# Side-chain swaps in a nanobody designed against a Treponema protein

The starting design was a 112-residue nanobody modelled against a patch of helices, strands and loops on its target, a pyridoxamine 5'-phosphate oxidase family protein from Treponema. All structures and outcomes here were predicted, not measured, and real binding may differ.

Target sequence: MAWTQEKALTYAEEAQSAILVTVTEGGLPEVRHVGGYGIVTSEKGAIFYLNTGKDSAKVAQIARNPSVSLIFQHGHQDGLKNVTLYGKARLAAEEERPEAEAAIHKRRPQAVFDDTKVIVKVQVEKIKVLDFSEEVKVQEIKL

Starting design: EVQLVESGGGLVQAGGSLRLSCVASGITLGSNQLAWYRQPPGNERDWVATIFRKLTFYADSVKGRFTVSRDNAKNTLYLQMNSLEPEDTATYYCWDGYYDIWGQGTLVTVSS

Computed backbone of the complex, before any changes:
């Protein structure tokens, strides 16, 4: 039962939270939990949108270095499975806000989009799936 | 035709100032994430500054000396470069993150 792109993205969308990895100015990875996100699929691939504080360290880091990854876990009930998304991040333009807000609201209906926030857009370039219940335990999907 | 065109580069003495312009045609810069990059001779392209709405971000090497700004009425991105150093010598490129397009670059040479 190989994982499809759709299955992997659904897994990520249904996760309780994600860990976002950014690159600091010194080249070190920095990590934090994020929860105010949504995922959209389109003819141009997959997009991860995140509502976050405009003055946060992650926003400044993304402005310098757009390389990011995200790992998703559902908790301990399913055994060891995870999905990792790799991509390039930027700040979403005004034209992208309706799509982004809809995707985020689907997961977090209480999300607030005020002037203290920005939306980060990640264009997904690669998906990595780890699933120890499969015969082939590691799968990569390039987008 | 969609394009970004940089101008304002040239030869300047150390300690001097230049203002670069990046004029967009065929697109509106609007509130897009916009950035300046530079490529020193024989080196890789480095990030210099980003503007998104009223937020600005700068590389440490230029912080306090360079100012990025945008004039939406003129559809133009600017980079004001003060206290120039020989290490600022590079071809400077503008980038629109929404459209993912680059200008052709403008050369800045800072002599000692």
């Amino acid at each position: 039962m190989a994982w499809t792109q759709e299955k992997a993205l659904t897994y990520a969308e249904e996760a309780q939270s994600a860990i976002l990895v950014t690159v600091t100015e010194g080249g070190l990875p920095e990590v934090r939990h994020v929860g105010g996100y949504g995922i959209v699929t389109s003819e141009k691939g997959a997009i991860f949108y995140l509502n976050t504080g405009k003055d946060s360290a992650k926003v400044a880091q993304i402005a310098r270095n757009p390389s990011v990854s995200l790992i998703f876990q559902h908790g301990h009930q399913d055994g060891l499975k995870n999905v990792t998304l790799y991509g390039k991040a930027r700040l979403a333009a005004e034209e992208e806000r309706p799509e982004a807000e809809a995707a985020i609201h689907k997961r977090r209906p209480q999300a607030v989009f005020d002037d203290t926030k920005v939306i980060v857009k990640v264009q997904v370039e690669k998906i990595k799936v780890l699933d120890f219940s499969e015969e082939v335990k590691v799968q990569e999907i390039k987008l | 035709e969609v394009q970004l065109v940089e101008s304002g580069g040239g030869l300047v003495q150390a300690g001097g100032s230049l203002r670069l312009s990046c004029v967009a045609s065929g697109i509106t810069l609007g509130s897009n994430q916009l950035a300046w990059y530079r490529q020193p001779p024989g080196n890789e392209r480095d990030w210099v500054a980003t503007i998104f709405r009223k937020l600005t971000f700068y590389a440490d090497s230029v912080k306090g000396r360079f100012t990025v700004s945008r004039d939406n009425a003129k559809n133009t991105l600017y980079l004001q470069m003060n206290s120039l150093e020989p290490e600022d010598t590079a071809t400077y490129y503008c980038w629109d993150g929404y459209y993912d397009i680059w200008g052709q670059g403008t050369l800045v040479t800072v002599s000692s």

Numbering is sequential along each chain and follows no antibody scheme.

The binder's CDR2 supplied much of the nonpolar contact. Its Phe52 lay against target Leu91, Ala92 and Val118, its Phe57 against target Val59, Ala60 and Ala63, and its Leu55 against target Lys54. Binder Trp47 and Thr50 both touched target Ala63 and hydrogen-bonded to its backbone, with Trp47 also covering target Arg64.

In CDR1, Gln33 hydrogen-bonded to the backbone of target Leu91. In CDR3, the Gly97 backbone bonded to target Arg90, and Tyr98 rested on target Ala93 and Glu96. Like charges met where binder Arg53 approached target Arg97 and where binder Asp60 touched target Glu25.

## 1. F52Y and G97E

The mutant combining F52Y in CDR2 with G97E in CDR3 scored far below the starting design. It could not be placed reliably on the target, so its contacts were unknown. Tyrosine added a hydroxyl to a ring that had faced nonpolar target Leu91, Ala92 and Val118, while glutamate added bulk and charge where the binder backbone had met target Arg90. Either swap could have been responsible.

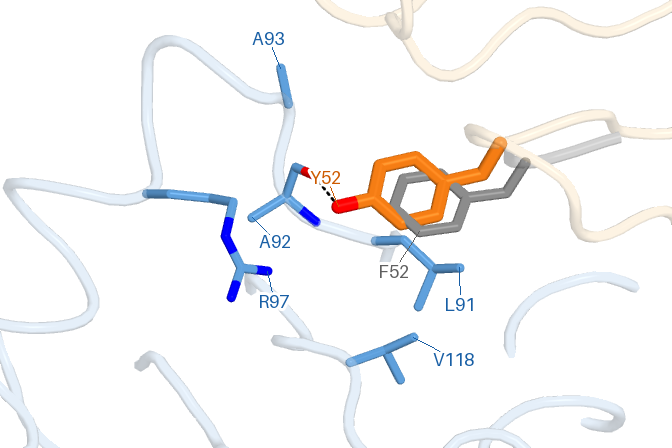
F52Y with target Leu91, Ala92 and Val118, showing the old side chain in gray, the new one in orange and target residues in blue. Here and below, any dashes link polar atoms that lie close in one sampled model; the description keeps to bonds found in a majority of the models.

## 2. S31K and Y98D

With S31K in CDR1 and Y98D in CDR3, the design came out far behind the start in the prediction, and no dependable pose emerged. Binder Ser31 had only grazed target Glu94, whereas Tyr98 had lain on target Ala93 and Glu96. Trading that ring for a short carboxylate beside an acidic stretch was a plausible cause, although the swaps were not separated.

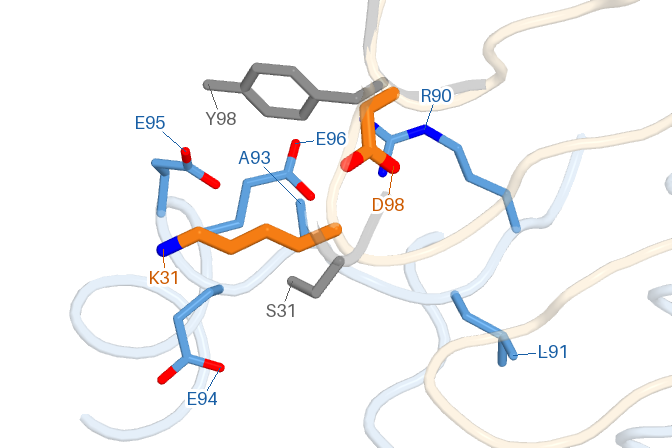
Y98D and S31K, laid onto the earlier design's pose, with target Ala93, Glu94, Glu95 and Glu96.

## 3. S31N and L55Q

Pairing S31N with the CDR2 swap L55Q put the mutant far below the starting design. Its position on the target was uncertain. Binder Leu55 had leaned on target Lys54, probably along the hydrocarbon part of that side chain, and a polar glutamine may have served this contact poorly. An effect of the binder's new Asn31 could not be excluded.

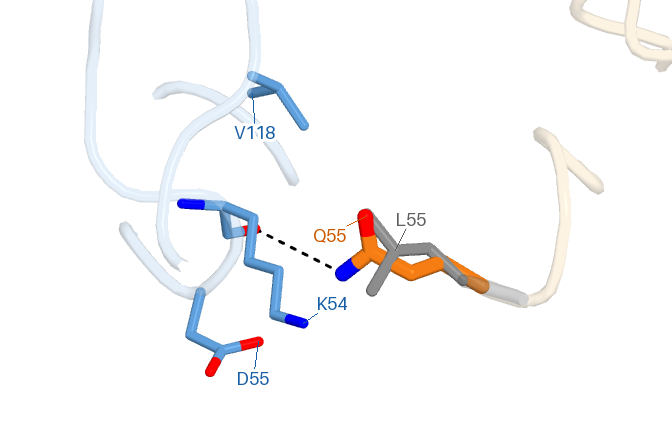
L55Q with target Lys54, Asp55 and Val118.

## 4. Q33W and G97D

Q33W in CDR1 and G97D in CDR3 together scored far below the start, without a settled placement. Both original residues had hydrogen-bonded to one target strand, Gln33 at the Leu91 backbone and Gly97 at Arg90. A bulky indole or an added carboxylate may have disturbed this close approach.

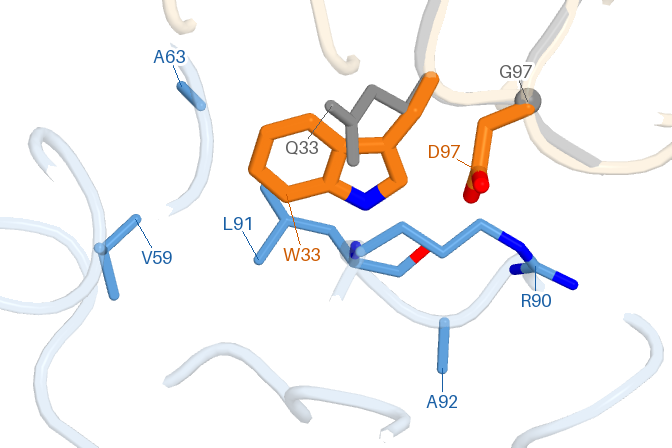
Q33W and G97D, laid onto the earlier design's pose, with target Arg90, Leu91 and Ala92.

## 5. L55E

The single swap L55E left the design far behind the start in the prediction. Glutamate might have been expected to pair with target Lys54, which the leucine had touched, but no trustworthy complex was obtained. This suggested that nonpolar contact mattered more here than complementary charge. Neighbouring target Asp55 may also have repelled the acid.

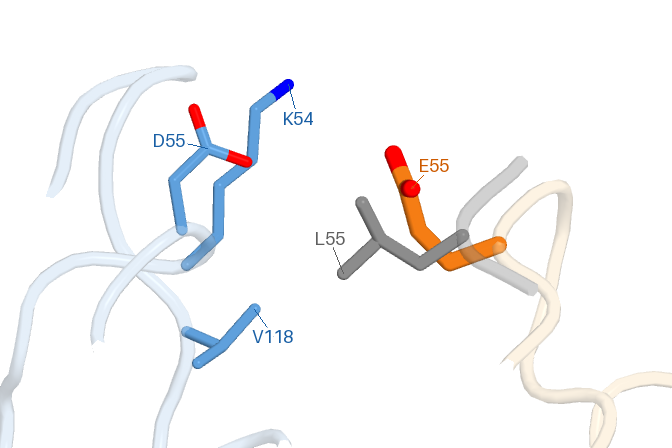
L55E with target Lys54, Asp55 and Val118.

## 6. G97N

On its own, G97N scored far below the starting design. The glycine backbone had hydrogen-bonded to target Arg90, and the mutant's pose was too uncertain to show what replaced that bond. Because asparagine is neutral, negative charge was not needed for a loss at this position. Its polar side chain may have altered how CDR3 lay against the target.

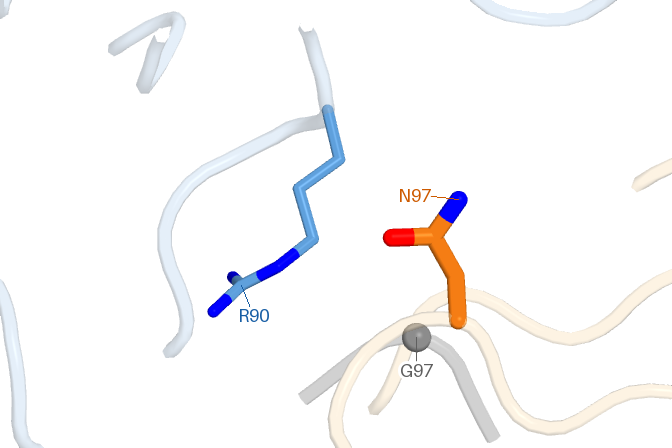
G97N with target Arg90.

## 7. F52G and R53W

The adjacent CDR2 swaps F52G and R53W came out behind the start in the prediction. Without its ring, binder position 52 lost target Ala92 and Val118 and only brushed Leu91. The new Trp53 lay against target Glu94 and Arg97, and binder Leu55 picked up contact with target Val118. These gains may have partly offset the missing phenylalanine.

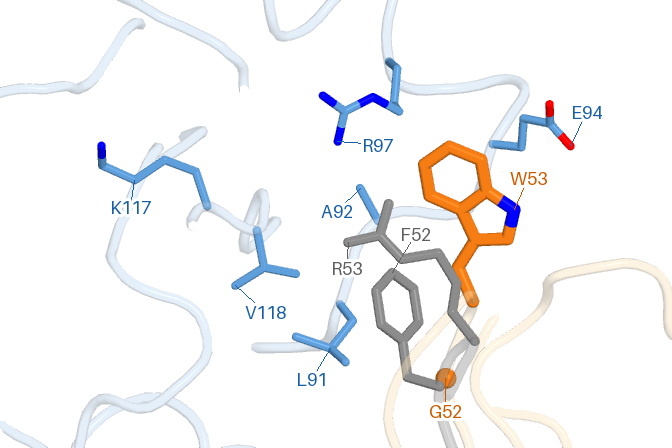
R53W and F52G with target Leu91, Glu94, Arg97 and Val118.

## 8. Y98F

Y98F, which removed only a hydroxyl from CDR3, scored far below the starting design. The ring still rested on target Ala93 and Glu96 and now reached Glu95 as well, so the contacts did not explain the loss. One possibility was that a wholly nonpolar ring suited this acidic surface less well.

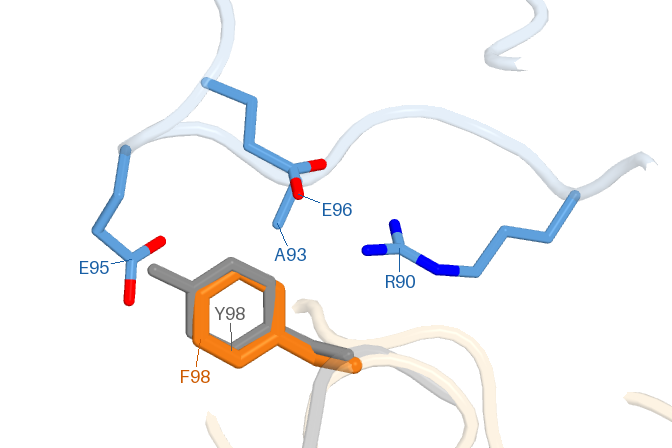
Y98F with target Arg90, Ala93, Glu95 and Glu96.

## 9. L55H

The L55H mutant fell far behind the start in the prediction and could not be positioned with confidence. Histidine offered a flat, polar ring where leucine had presented a branched hydrocarbon to target Lys54. Taken with the glutamine and glutamate mutants, this pointed to a preference for an aliphatic side chain at binder position 55.

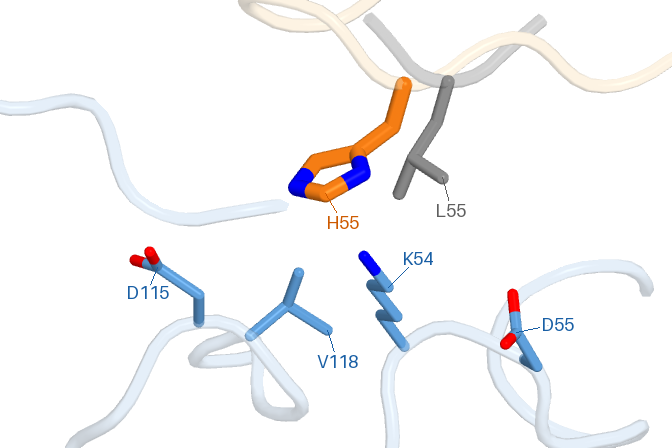
L55H with target Lys54, Asp55, Asp115 and Val118.

## 10. R53K

R53K in CDR2 scored above the starting design and was carried forward as the best design so far. Binder Arg53 had sat near the like charge of target Arg97 with no compensating partner. Lysine remained near Arg97, but it also lay against target Glu94 and formed a salt bridge with it. The charge was unchanged, so the gain probably came from placing it better.

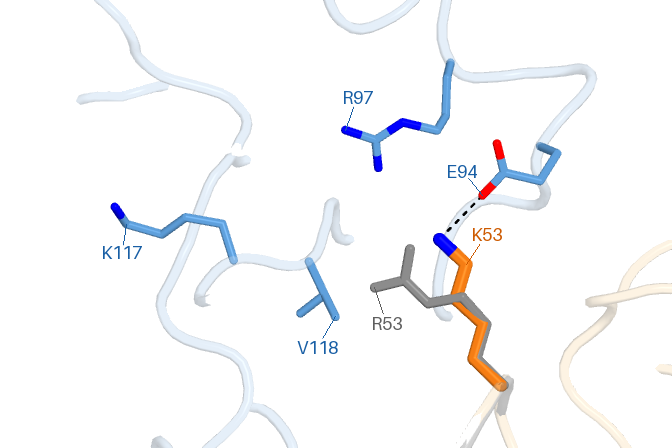
R53K with target Glu94 and Arg97.

## 11. S31H and F52I

Adding S31H and F52I gave a mutant that scored far below the best design so far and had no reliable pose. Isoleucine kept binder position 52 nonpolar, but its branched shape may not have covered target Leu91, Ala92 and Val118 as the flat ring had. The binder's His31, replacing a serine at the fringe of target Glu94, could also have contributed.

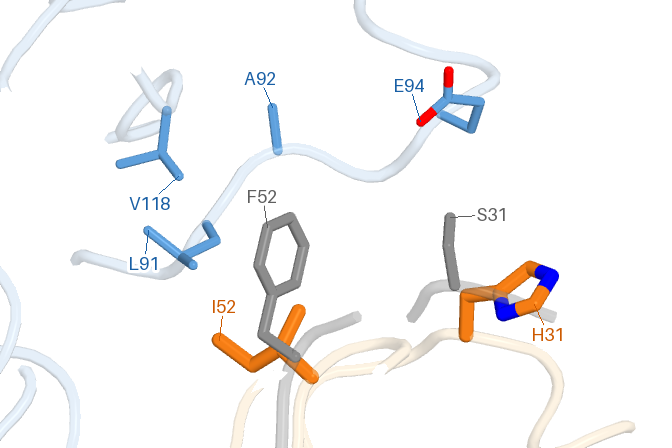
F52I and S31H with target Leu91, Ala92, Glu94 and Val118.

## 12. G97P and Y99R

The CDR3 swaps G97P and Y99R came out ahead of the R53K design in the prediction, and both were kept. Pro97 gave up the backbone hydrogen bond to target Arg90 and only skimmed that residue. Binder position 99 made no lasting target contact before or after, and binder Thr50 lost its bond to the target Ala63 backbone.

The new contacts appeared in CDR1, where Asn32 settled on target Ala93 and hydrogen-bonded to Glu95 and the backbone of Glu94. Proline restricts backbone motion and may have shaped CDR3 so that the binder sat slightly differently. Arg99 may instead have helped by adding positive charge to a binder facing an acidic helix. Neither swap was tested alone.

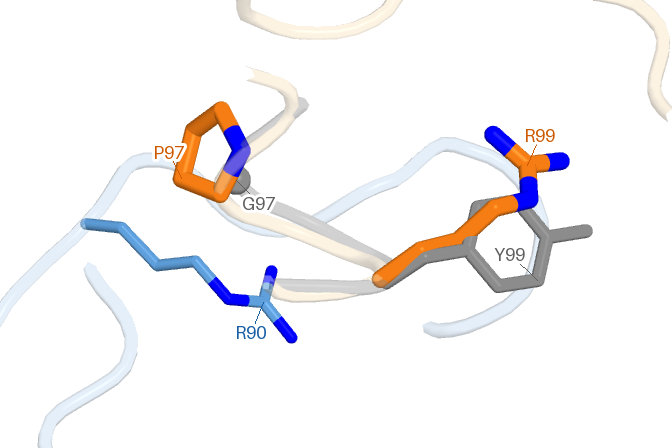
G97P and Y99R with target Arg90.

## 13. N32S and Y98W

N32S together with Y98W scored far below the best design so far. The shorter Ser32 kept none of the asparagine's contacts with target Ala93, Glu94 and Glu95. Binder Tyr98 had by now spanned target Arg90, Ala93, Glu95 and Glu96, whereas tryptophan lay on Arg90, Lys121 and Gln123. Both positions had thus left the acidic helix, which probably outweighed the restored bond from binder Thr50 to target Ala63.

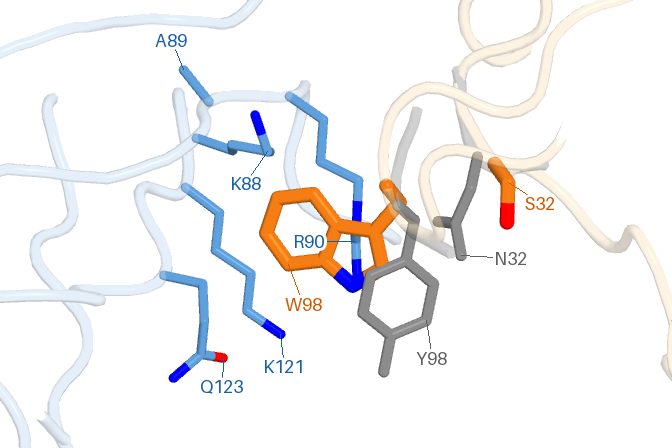
Y98W and N32S, with the old binder laid onto the new pose, beside target Arg90, Lys121 and Gln123.

## 14. F52L

F52L alone placed the mutant far behind the best design so far in the prediction. Binder Phe52 had been resting on target Leu91 and Val118, and with leucine no credible arrangement was found. This isolated swap suggested that hydrophobicity was not enough, and that the patch favored the size or flatness of a phenyl ring.

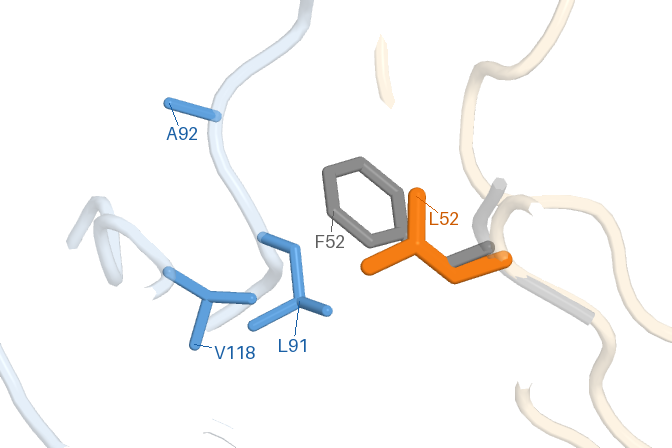
F52L with target Leu91, Ala92 and Val118.

## 15. N32D and P97Q

The mutant carrying N32D and P97Q scored below the best design so far. Binder Asp32 lost the hold on target Ala93, Glu94 and Glu95, plausibly because aspartate lacks the amide's hydrogen-bond donor and repels glutamates. Binder Gln97 lay against target Arg90 and Gln33 against target Leu91, but Phe52 slipped off target Val118 and Tyr98 off target Glu95. The share due to each swap was unresolved.

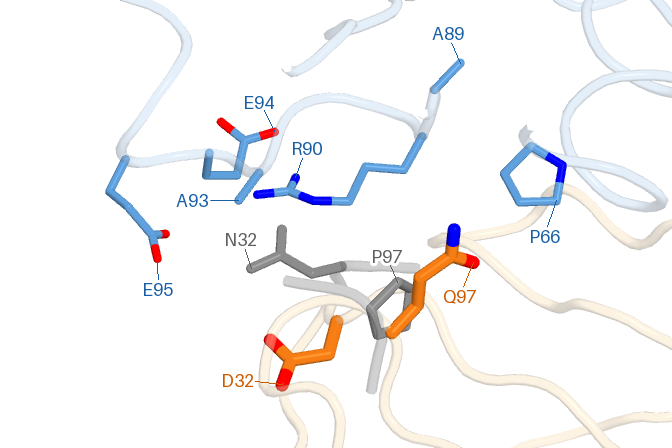
N32D and P97Q with target Arg90, Ala93, Glu94 and Glu95.

## 16. K53R and Y98R

K53R combined with Y98R came out about level with the best design so far, and neither swap was kept. Binder Arg98 formed salt bridges with target Glu95 and Glu96 and still touched Ala93 and Arg90, although it now shared the latter's charge. Restoring binder Arg53 removed the salt bridge to target Glu94. Binder Asn32 also lost its hydrogen bonds, while Thr50 regained its bond to target Ala63. The gains and losses appeared to cancel.

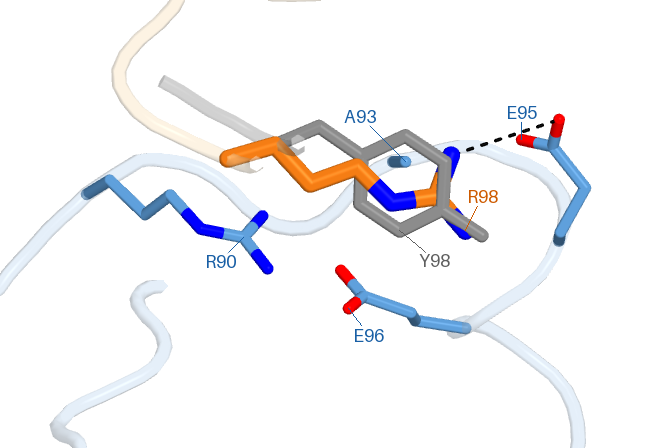
Y98R with target Arg90, Ala93, Glu95 and Glu96.

## 17. S31R and D100E

With S31R in CDR1 and D100E in CDR3, the mutant scored above the best design so far, and both swaps were retained. Direct contacts did not account for this. Binder Ser31 had grazed target Glu94, but neither Arg31 nor either acid at binder position 100 touched the target consistently. Longer-range attraction between arginine and the acidic helix was possible, although lysine at the same position had not rescued Y98D.

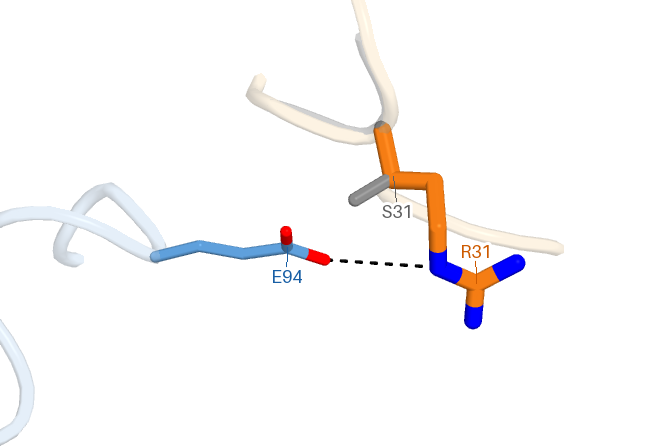
S31R with target Glu94.

## The final design and what the target favors

The last mutant was the best overall. It carried S31R, R53K, G97P, Y99R and D100E, came out far ahead of the start in the prediction, and had a confidently modelled interface.

Final design: EVQLVESGGGLVQAGGSLRLSCVASGITLGRNQLAWYRQPPGNERDWVATIFKKLTFYADSVKGRFTVSRDNAKNTLYLQMNSLEPEDTATYYCWDPYREIWGQGTLVTVSS

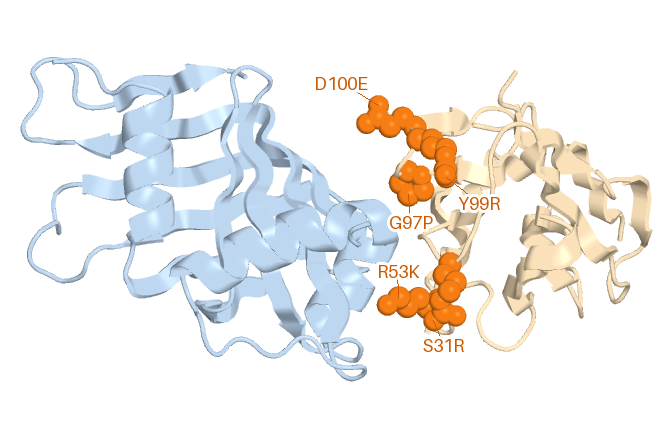
The whole final complex, with the target in pale blue, the binder in pale orange and side chains that differ from the start as orange spheres.

The predictions favored keeping the binder's nonpolar contacts intact: a phenyl ring at position 52 against target Leu91 and Val118, and leucine at 55 against target Lys54. Binder Trp47, Thr50 and Phe57 covered the helix around target Ala63, but were never varied. Binder Gln33 kept its bond to the target Leu91 backbone and was replaced only alongside another swap.

Along target Ala93 to Glu96, the predictions favored side chains able to donate hydrogen bonds, namely a neutral amide at binder position 32 and tyrosine at 98. Arginine at 98 was tolerated in one paired mutant. Lysine was preferred to arginine at binder position 53, although its salt bridge was absent from the final model and it remained near target Arg97. Proline at binder position 97, introduced with Arg99, ended up resting on target Arg90.

On the evidence of single swaps, the predictions argued against leucine at binder position 52, glutamate or histidine at 55, asparagine at 97 and phenylalanine at 98. Paired swaps also cast doubt on acids at 32, 97 and 98, serine at 32 and tryptophan at 33 or 98. Overall, they favored preserving the central rings and hydrogen-bonding amides while adjusting charged residues and loop shape around them.